Target: an aminoacyl-tRNA synthetase class I anticodon-binding domain-containing protein from Planctomycetota, possibly one domain of it: MHRLSVDEKLAFMLPLLIKAKLVADPVPPEAAATVRRVIEASGDRLKVGGDILAYADFFLVDEPPLDEAAVKQRLEKPGVGDLMAKYAAAIRSVEPFEPAPLEESLKRVVEEAGAKVGDLVHAVRVAVTGKTVGPGLYDCLAILGREKSLVRLEKALPLCG

Starting binder, a 71-residue miniprotein: SLSYRERAEIIISLTEEYFPDKKETVEELAFEYFNIGSSDEEMLFKNFLDDLKDVFSDKDYKFIVDTIKRV

A model of the two together, with the target as the first chain:
Amino acid sequence: MHRLSVDEKLAFMLPLLIKAKLVADPVPPEAAATVRRVIEASGDRLKVGGDILAYADFFLVDEPPLDEAAVKQRLEKPGVGDLMAKYAAAIRSVEPFEPAPLEESLKRVVEEAGAKVGDLVHAVRVAVTGKTVGPGLYDCLAILGREKSLVRLEKALPLCG
Amino acid sequence: SLSYRERAEIIISLTEEYFPDKKETVEELAFEYFNIGSSDEEMLFKNFLDDLKDVFSDKDYKFIVDTIKRV
């Protein structure tokens, strides 16, 4: 798998996504571009072709299902709602909307609140992906883009402690 | 010297040997931190250790921390 080009991986993985009903047949150009970005961001995390189903599914739906245990463990903790609201506010103005500035904004939010990265980072992953598997968190935000990322963060706020 | 990921693997091994009822919890926590995709692995490791304070008693936490300092 890891010796294949991104184009070769895409050709192999798109049929799996079609079979799973995550991508239409014929494949819309926007969906193909999204899956390409997921392949690029995931690198060696994709061990077999089927891994794409778990790594891309939350990009390909409007509202990914949220893992109930992860919600309880990561969102319902006291103080998470405040941190999440501050991060959502911060990323409204992040430029460029890319992994490094997105990470620096998260670190600043937690530092200014007297919190730790671990108090927020796992909650953001649950909010935007519904789970703990996938590309790196900041790659997920960059692939989703500002508007979709904000929608997911804001929808998670009522679930936060 | 050992990478922060290697230190986390040692902690998982110590948990399996001495505190096997906590193995799954410690493994999941390490996985969650080291799949964030940050280049700052020292920060990830320090946050992982801090979360272990909620997993172990003070005595057992001290045993783990003292052991990892020797590697």

Every structure and every binding outcome below is computed, not measured, and any of them could be wrong.

## Glu32 to Lys with Asn47 to Gln

A note on Glu32 to Lys with Asn47 to Gln, made on the starting binder as the template: predicted binding goes down, and by a lot. In the template, the binder's Glu32, on helix 2, forms a salt bridge with target Arg74 and rests against target Thr132. Asn47, on helix 3, uses its side chain to hydrogen-bond the backbone of target Val117 and Gly118. The model cannot place the altered binder reliably, so its new contacts are unknown. Lysine would probably set positive charge against Arg74, but the pair does not show which replacement does the harm. The template stays.

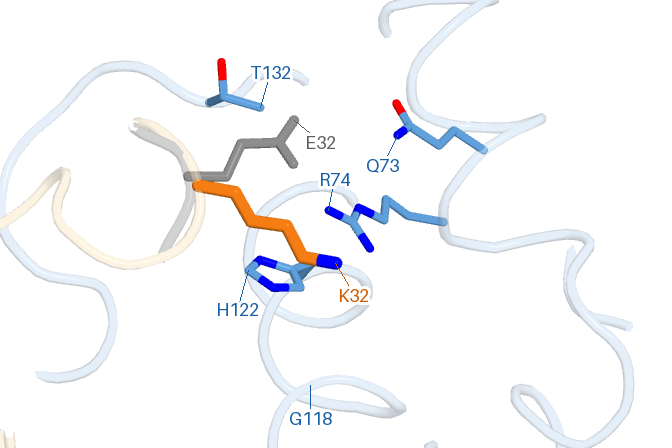
Glu32 to Lys laid onto the earlier design's pose, with the old side chain gray, the new one orange, and target residues Gln73, Arg74, Gly118, His122 and Thr132 blue. Throughout, dashed lines are the polar contacts of just the one model drawn; the discussion ignores those that don't recur across predictions.

## Phe31 to Leu with Tyr33 to Phe

The status of Phe31 to Leu with Tyr33 to Phe: affinity is predicted to fall far below the running best. Both residues sit on binder helix 2. Phe31 has only a marginal contact with target Thr132, while Tyr33 lies against target Gly118 and His122 and hydrogen-bonds His122. Again the model offers no dependable placement for the variant. Phenylalanine keeps the aromatic ring but lacks the hydroxyl, so a lost polar contact is one plausible reason. The template is unchanged.

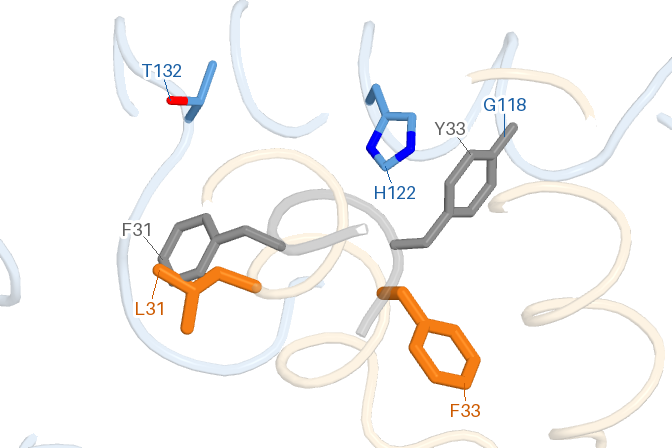
Tyr33 to Phe and Phe31 to Leu, shown with target residues Gly118, His122 and Thr132.

## Phe31 to Val with Glu32 to Trp

Here is what Phe31 to Val with Glu32 to Trp does to this binder: it is predicted to leave affinity about where it was. Val31 keeps the slight contact with target Thr132. Trp32 gives up the salt bridge with target Arg74 but spreads over target Ala70, Arg74, His122, Val126 and Thr132. Broad contact from a large aromatic side chain may make up for the lost charge pairing. Elsewhere, binder Ser39 gains hydrogen bonds to target Glu103, and binder Asp50 no longer rests against target Lys116. With no predicted gain, the design is not carried forward.

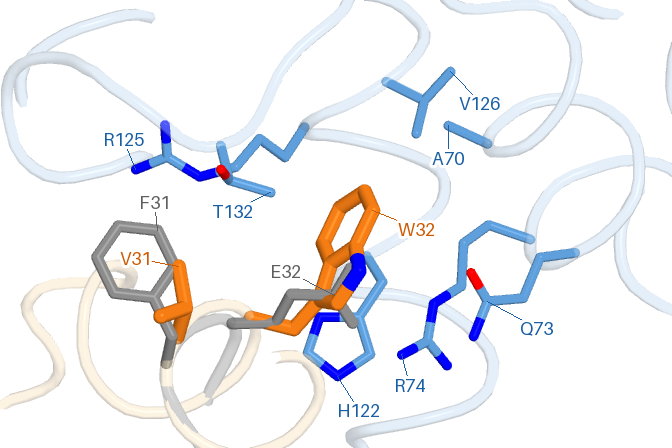
Glu32 to Trp and Phe31 to Val, shown with target residues Ala70, Gln73, Arg74, His122, Arg125, Val126 and Thr132.

## Glu32 to Asp with Tyr33 to His

Carrying Glu32 to Asp and Tyr33 to His, the binder forms an interaction with the target that is predicted to be much weaker than the template's. The template has Glu32 paired with target Arg74, and Tyr33 against target Gly118 and His122. Aspartate keeps the negative charge on a shorter side chain, and histidine is a smaller, more polar ring than tyrosine. Either change could cost contact, but with no trustworthy pose for the variant this remains a guess. The template stays.

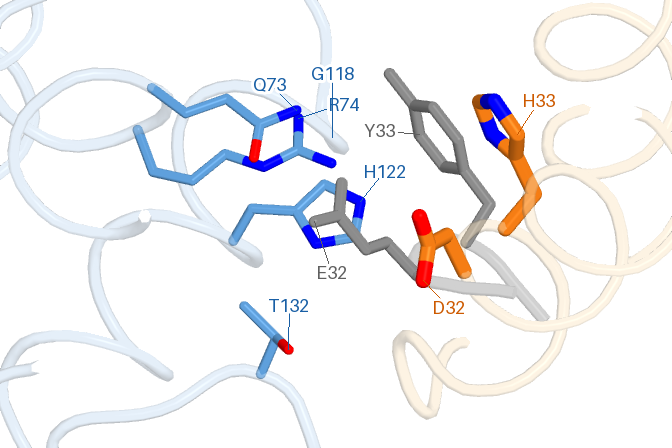
Glu32 to Asp and Tyr33 to His, shown with target residues Gln73, Arg74, Gly118, His122 and Thr132.

## Glu32 to Asp with Ile36 to Leu

The grip of the variant with Glu32 to Asp and Ile36 to Leu on the target is predicted to loosen greatly. Ile36, also on helix 2, touches target Val121 with its side chain, and its backbone hydrogen-bonds the backbone of target Leu137. Leucine is just as greasy as isoleucine but branches differently, so shape may matter more here than polarity. The variant's pose is too uncertain to test that, and the shorter Asp32 may share the blame. Nothing is carried forward.

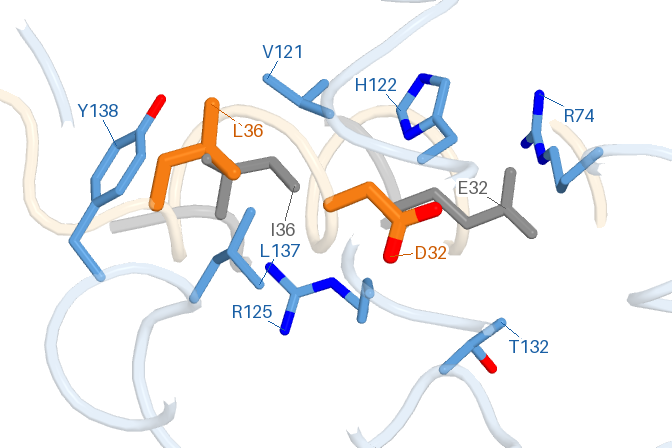
Ile36 to Leu and Glu32 to Asp, shown with target residues Arg74, Val121, His122, Arg125, Thr132, Leu137 and Tyr138.

## Ile36 to Val with Met43 to Ile

For binding to the target, Ile36 to Val with Met43 to Ile is predicted to be detrimental. This time the variant can be placed. Val36 keeps both the contact with target Val121 and the backbone hydrogen bond to Leu137, and Ile43, on helix 3, still touches target Val117 as Met43 does. The losses lie elsewhere: binder Tyr33 drops its hydrogen bond to target His122, Asp40 its salt bridge with target Lys107, and Asp50 its packing against target Lys116. New hydrogen bonds from binder Asn35 to the backbone of target Gly134, and from Ser39 to target Glu103, do not appear to compensate. The lost charge pair at Lys107 may contribute. The template stays.

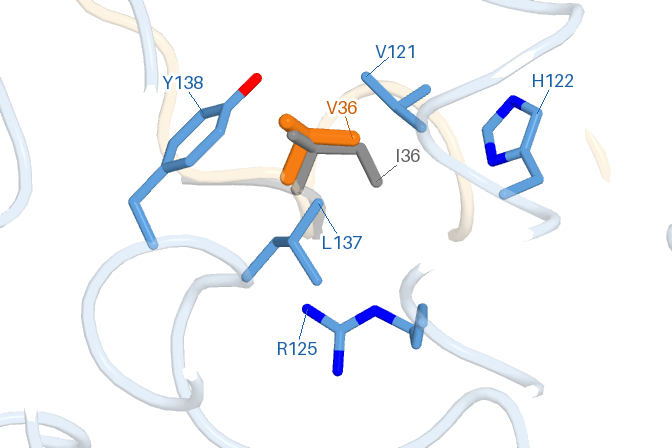
Ile36 to Val, shown with target residues Val121, His122, Arg125, Leu137 and Tyr138.

## Glu32 to Ser with Tyr33 to Phe

A note on Glu32 to Ser with Tyr33 to Phe: predicted binding goes down sharply. Serine is short and uncharged, so it cannot replace Glu32's salt bridge with target Arg74, and Phe33 again lacks the tyrosine hydroxyl. Those are reasonable suspects, but the variant has no reliable pose and the two effects cannot be separated. The template is unchanged.

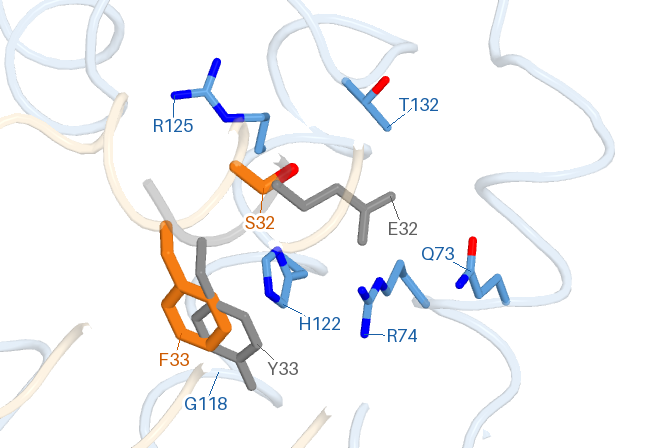
Glu32 to Ser and Tyr33 to Phe, shown with target residues Gln73, Arg74, Gly118, His122, Arg125 and Thr132.

## Phe31 to Tyr with Glu32 to Trp

The status of Phe31 to Tyr with Glu32 to Trp: affinity is predicted to drop below the running best. Yet contacts increase. Tyr31 touches target Thr132 and Val133, Trp32 covers target Ala70, Arg74, His122, Arg125, Val126 and Thr132, and binder Met43 reaches target Lys107. The earlier pairing of Trp32 with Val31 holds level, so with Trp32 present, tyrosine looks the poorer choice at position 31. The contacts do not explain why. The template stays.

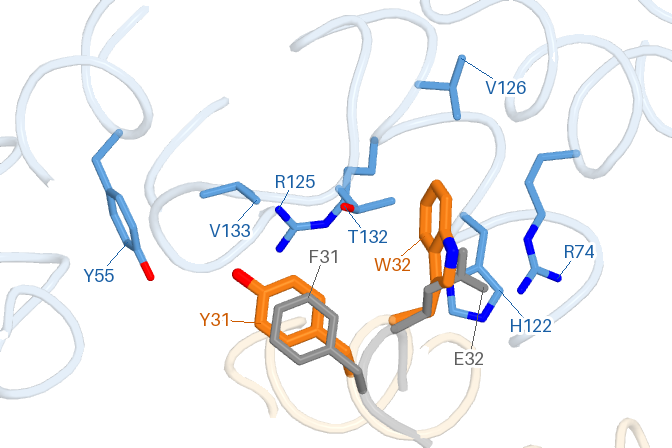
Glu32 to Trp and Phe31 to Tyr, shown with target residues Tyr55, Arg74, His122, Arg125, Val126, Thr132 and Val133.

## Phe31 to Leu with Ile36 to Leu

Here is what Phe31 to Leu with Ile36 to Leu does to this binder: it is predicted to lower affinity by a wide margin. Phe31 has little contact to lose, whereas Ile36 sits on target Val121. This is the second poor result for a pair containing Leu36, which makes that position the likelier culprit, though not a proven one. The model does not settle on a pose for the variant. The template is kept.

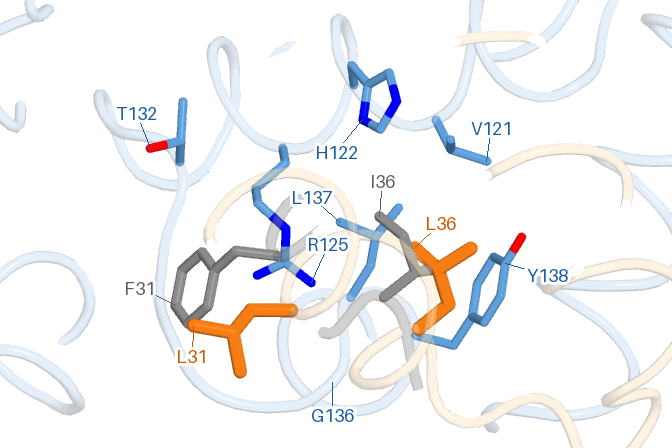
Ile36 to Leu and Phe31 to Leu, shown with target residues Val121, His122, Arg125, Thr132, Gly136, Leu137 and Tyr138.

## Glu32 to Arg with Met43 to Ser

Carrying Glu32 to Arg and Met43 to Ser, the binder forms an interaction with the target that is predicted to be far weaker than the running best's. Arg32 would bring positive charge towards target Arg74, and Ser43 would put a small polar group where Met43 meets target Val117. Both changes look unfavorable on simple chemistry, but no dependable pose exists to confirm either. The template stays.

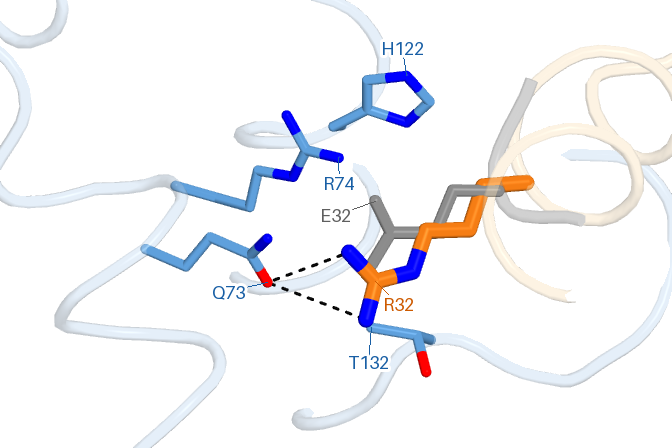
Glu32 to Arg, shown with target residues Gln73, Arg74, His122 and Thr132.

## Glu32 to Gln with Met43 to Leu

The grip of the variant with Glu32 to Gln and Met43 to Leu on the target is predicted to tighten greatly. Gln32 exchanges the salt bridge with target Arg74 for hydrogen bonds to both Gln73 and Arg74, and still rests on target Thr132. Leu43 keeps the contact with target Val117. Binder Ile36 also gains contact with target His122 and Leu137, and the backbone of Ser39 hydrogen-bonds target Glu103, while Tyr33 loses its hydrogen bond to His122. An uncharged polar side chain that can serve two neighbors may suit position 32, but the credit belongs to the pair. This design becomes the template.

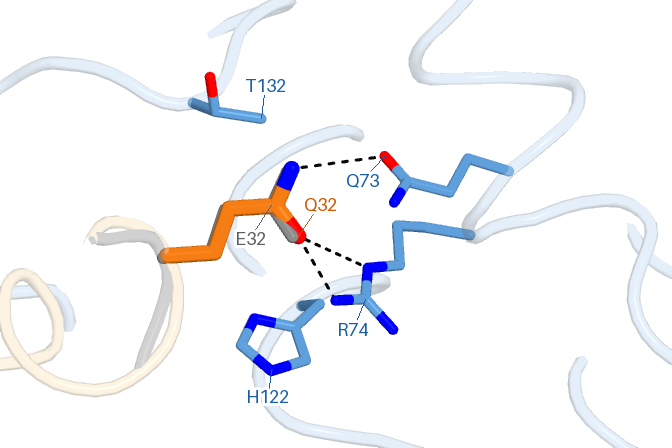
Glu32 to Gln, shown with target residues Gln73, Arg74, His122 and Thr132.

## Tyr33 to Phe with Ser38 to Thr

For binding to the target, Tyr33 to Phe with Ser38 to Thr is predicted to be strongly detrimental. In the new template, Tyr33 touches target Gly118 and His122 without a hydrogen bond to His122, so losing that bond cannot be the explanation here. Ser38, in the loop after helix 2, hydrogen-bonds target Glu103; threonine keeps a hydroxyl but is bulkier. The variant's pose is unreliable, and the cause stays open. The template, with Gln32 and Leu43, is kept.

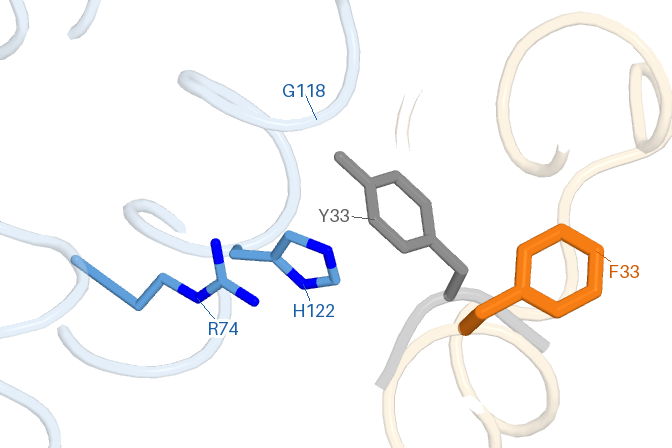
Tyr33 to Phe, shown with target residues Arg74, Gly118 and His122.

## Phe31 to Leu with Asp51 to Glu

A note on Phe31 to Leu with Asp51 to Glu: predicted binding goes up. Phe31 touches target Val133 in the template, whereas Leu31 has no lasting contact with the target. On helix 3, Glu51 preserves Asp51's salt bridge with target Arg74, using a longer side chain of the same charge. The contacts show no clear source for the gain, and the pair leaves the credit unassigned. This design is the new template.

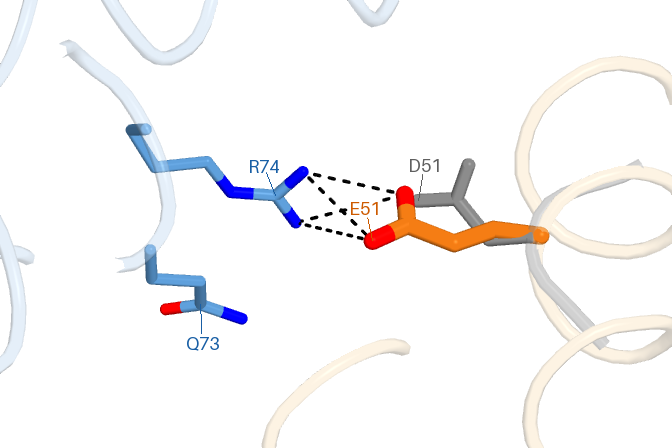
Asp51 to Glu, shown with target residues Gln73 and Arg74.

## Ser38 to Arg with Asn47 to Val

The status of Ser38 to Arg with Asn47 to Val: affinity is predicted to fall far below the running best. Asn47's side chain hydrogen-bonds the backbone of target Val117 and Gly118 and also touches Val117. Valine's side chain cannot hydrogen-bond, a likely part of the cost. Arg38 replaces a small residue that hydrogen-bonds target Glu103, and its effect cannot be separated, since the variant has no trustworthy pose. The template stays.

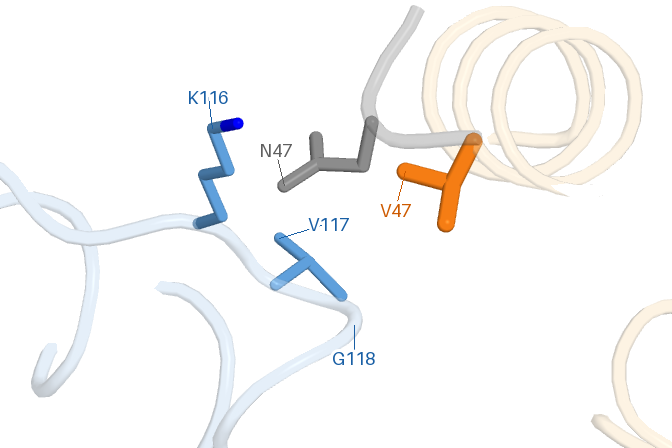
Asn47 to Val, shown with target residues Lys116, Val117 and Gly118.

## Asn35 to Ser with Asp50 to Trp

Here is what Asn35 to Ser with Asp50 to Trp does to this binder: affinity is predicted to stay about the same. Ser35 keeps the backbone hydrogen bond to target Arg125 and adds one from its side chain. Trp50, on helix 3, loses Asp50's salt bridge with target Lys116 but still packs against that lysine. The gain and the loss may roughly cancel. The template is not replaced.

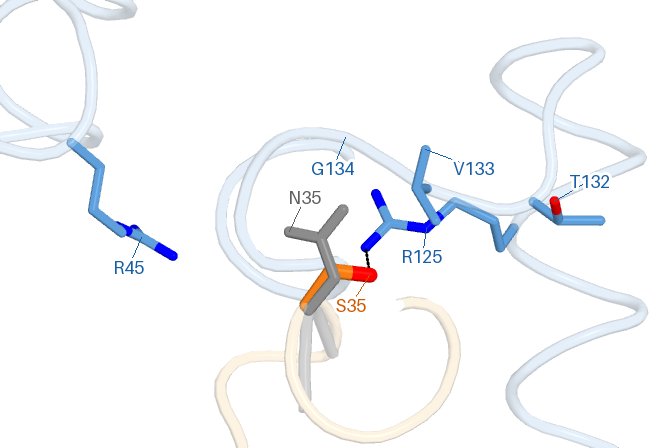
Asn35 to Ser, shown with target residues Arg45, Arg125, Thr132, Val133 and Gly134.

## Gln32 to Glu with Leu43 to Met

Carrying Gln32 to Glu and Leu43 to Met, the binder forms an interaction with the target that is predicted to be weaker than the running best's. Both positions return to their starting residues. Glu32 recovers the salt bridge with target Arg74 but loses the hydrogen bond to Gln73, and Met43 touches target Val117 but no longer Lys107. Fewer contacts at both positions may explain the drop. It agrees with the earlier gain from the opposite pair, though neither position is isolated. The template stays.

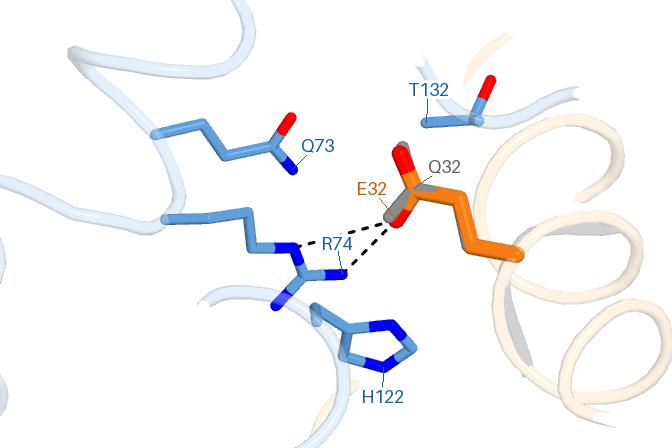
Gln32 to Glu, shown with target residues Gln73, Arg74, His122 and Thr132.

## Leu29 to Arg with Tyr33 to Asp

The grip of the variant with Leu29 to Arg and Tyr33 to Asp on the target is predicted to loosen greatly. Arg29, on helix 2, places positive charge close to target Arg74, where Leu29 makes only slight contact. Asp33 hydrogen-bonds target His122 but loses the packing that Tyr33 has against Gly118 and His122. Binder Ser39 also loses its hydrogen bonds to target Glu103, and Asn47 its bond to the backbone of Val117. New contacts from binder Leu31 and Asn35 to target Val133 do not make up the difference. Like-charge repulsion and the lost aromatic ring are both plausible causes. The template stands.

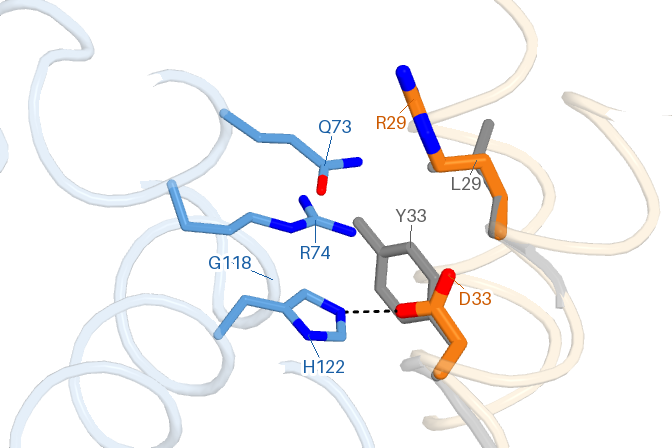
Tyr33 to Asp and Leu29 to Arg, shown with target residues Gln73, Arg74, Gly118 and His122.

## The best design

The overall best is the template from the Phe31 to Leu and Asp51 to Glu pair, which also carries Gln32 and Leu43. Its predicted binding is far better than that of the starting binder.

Best binder: SLSYRERAEIIISLTEEYFPDKKETVEELALQYFNIGSSDEELLFKNFLDELKDVFSDKDYKFIVDTIKRV

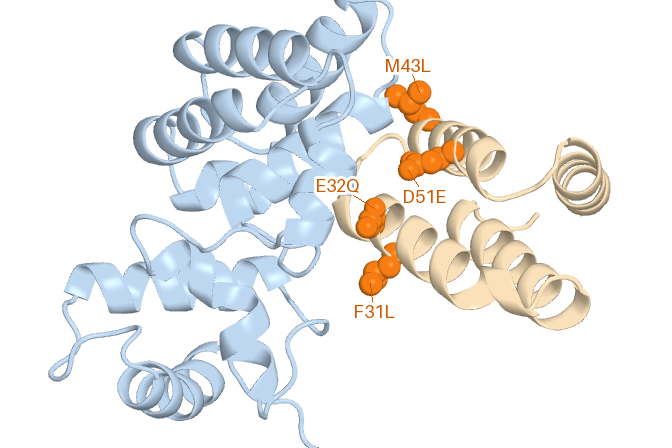
The whole final complex, with the target pale blue, the binder pale orange, and the side chains that differ from the start as orange spheres.

## What this target wants from a binder

The predictions favor a polar, uncharged glutamine at binder position 32, facing target Gln73 and Arg74. Glutamate is workable and tryptophan can hold level, but every pair with lysine, arginine, aspartate or serine there does badly. Keep Tyr33: every pair that replaces it fares much worse, and the hydrogen bond to target His122 cannot be the whole reason. Keep Ile36 against target Val121, since both pairs with leucine do badly and the one with valine is also worse.

On helix 3, position 43 wants a greasy side chain against target Val117, with leucine in the best design. Asn47 should stay, because both pairs that replace it fail and its side chain bonds the target's backbone. An acidic residue at position 51 pairs with target Arg74, and the best design has glutamate. Asp40 similarly faces Lys107, though it is never varied. Positions 35 and 50 seem more forgiving, at least when changed together to serine and tryptophan.

In the loop, Ser38 and Ser39 meet target Glu103. Both pairs that change Ser38 do badly, so small serine is the safer choice, with the blame still shared. Above all, avoid adding positive charge near target Arg74, and avoid giving up the tyrosine ring at position 33.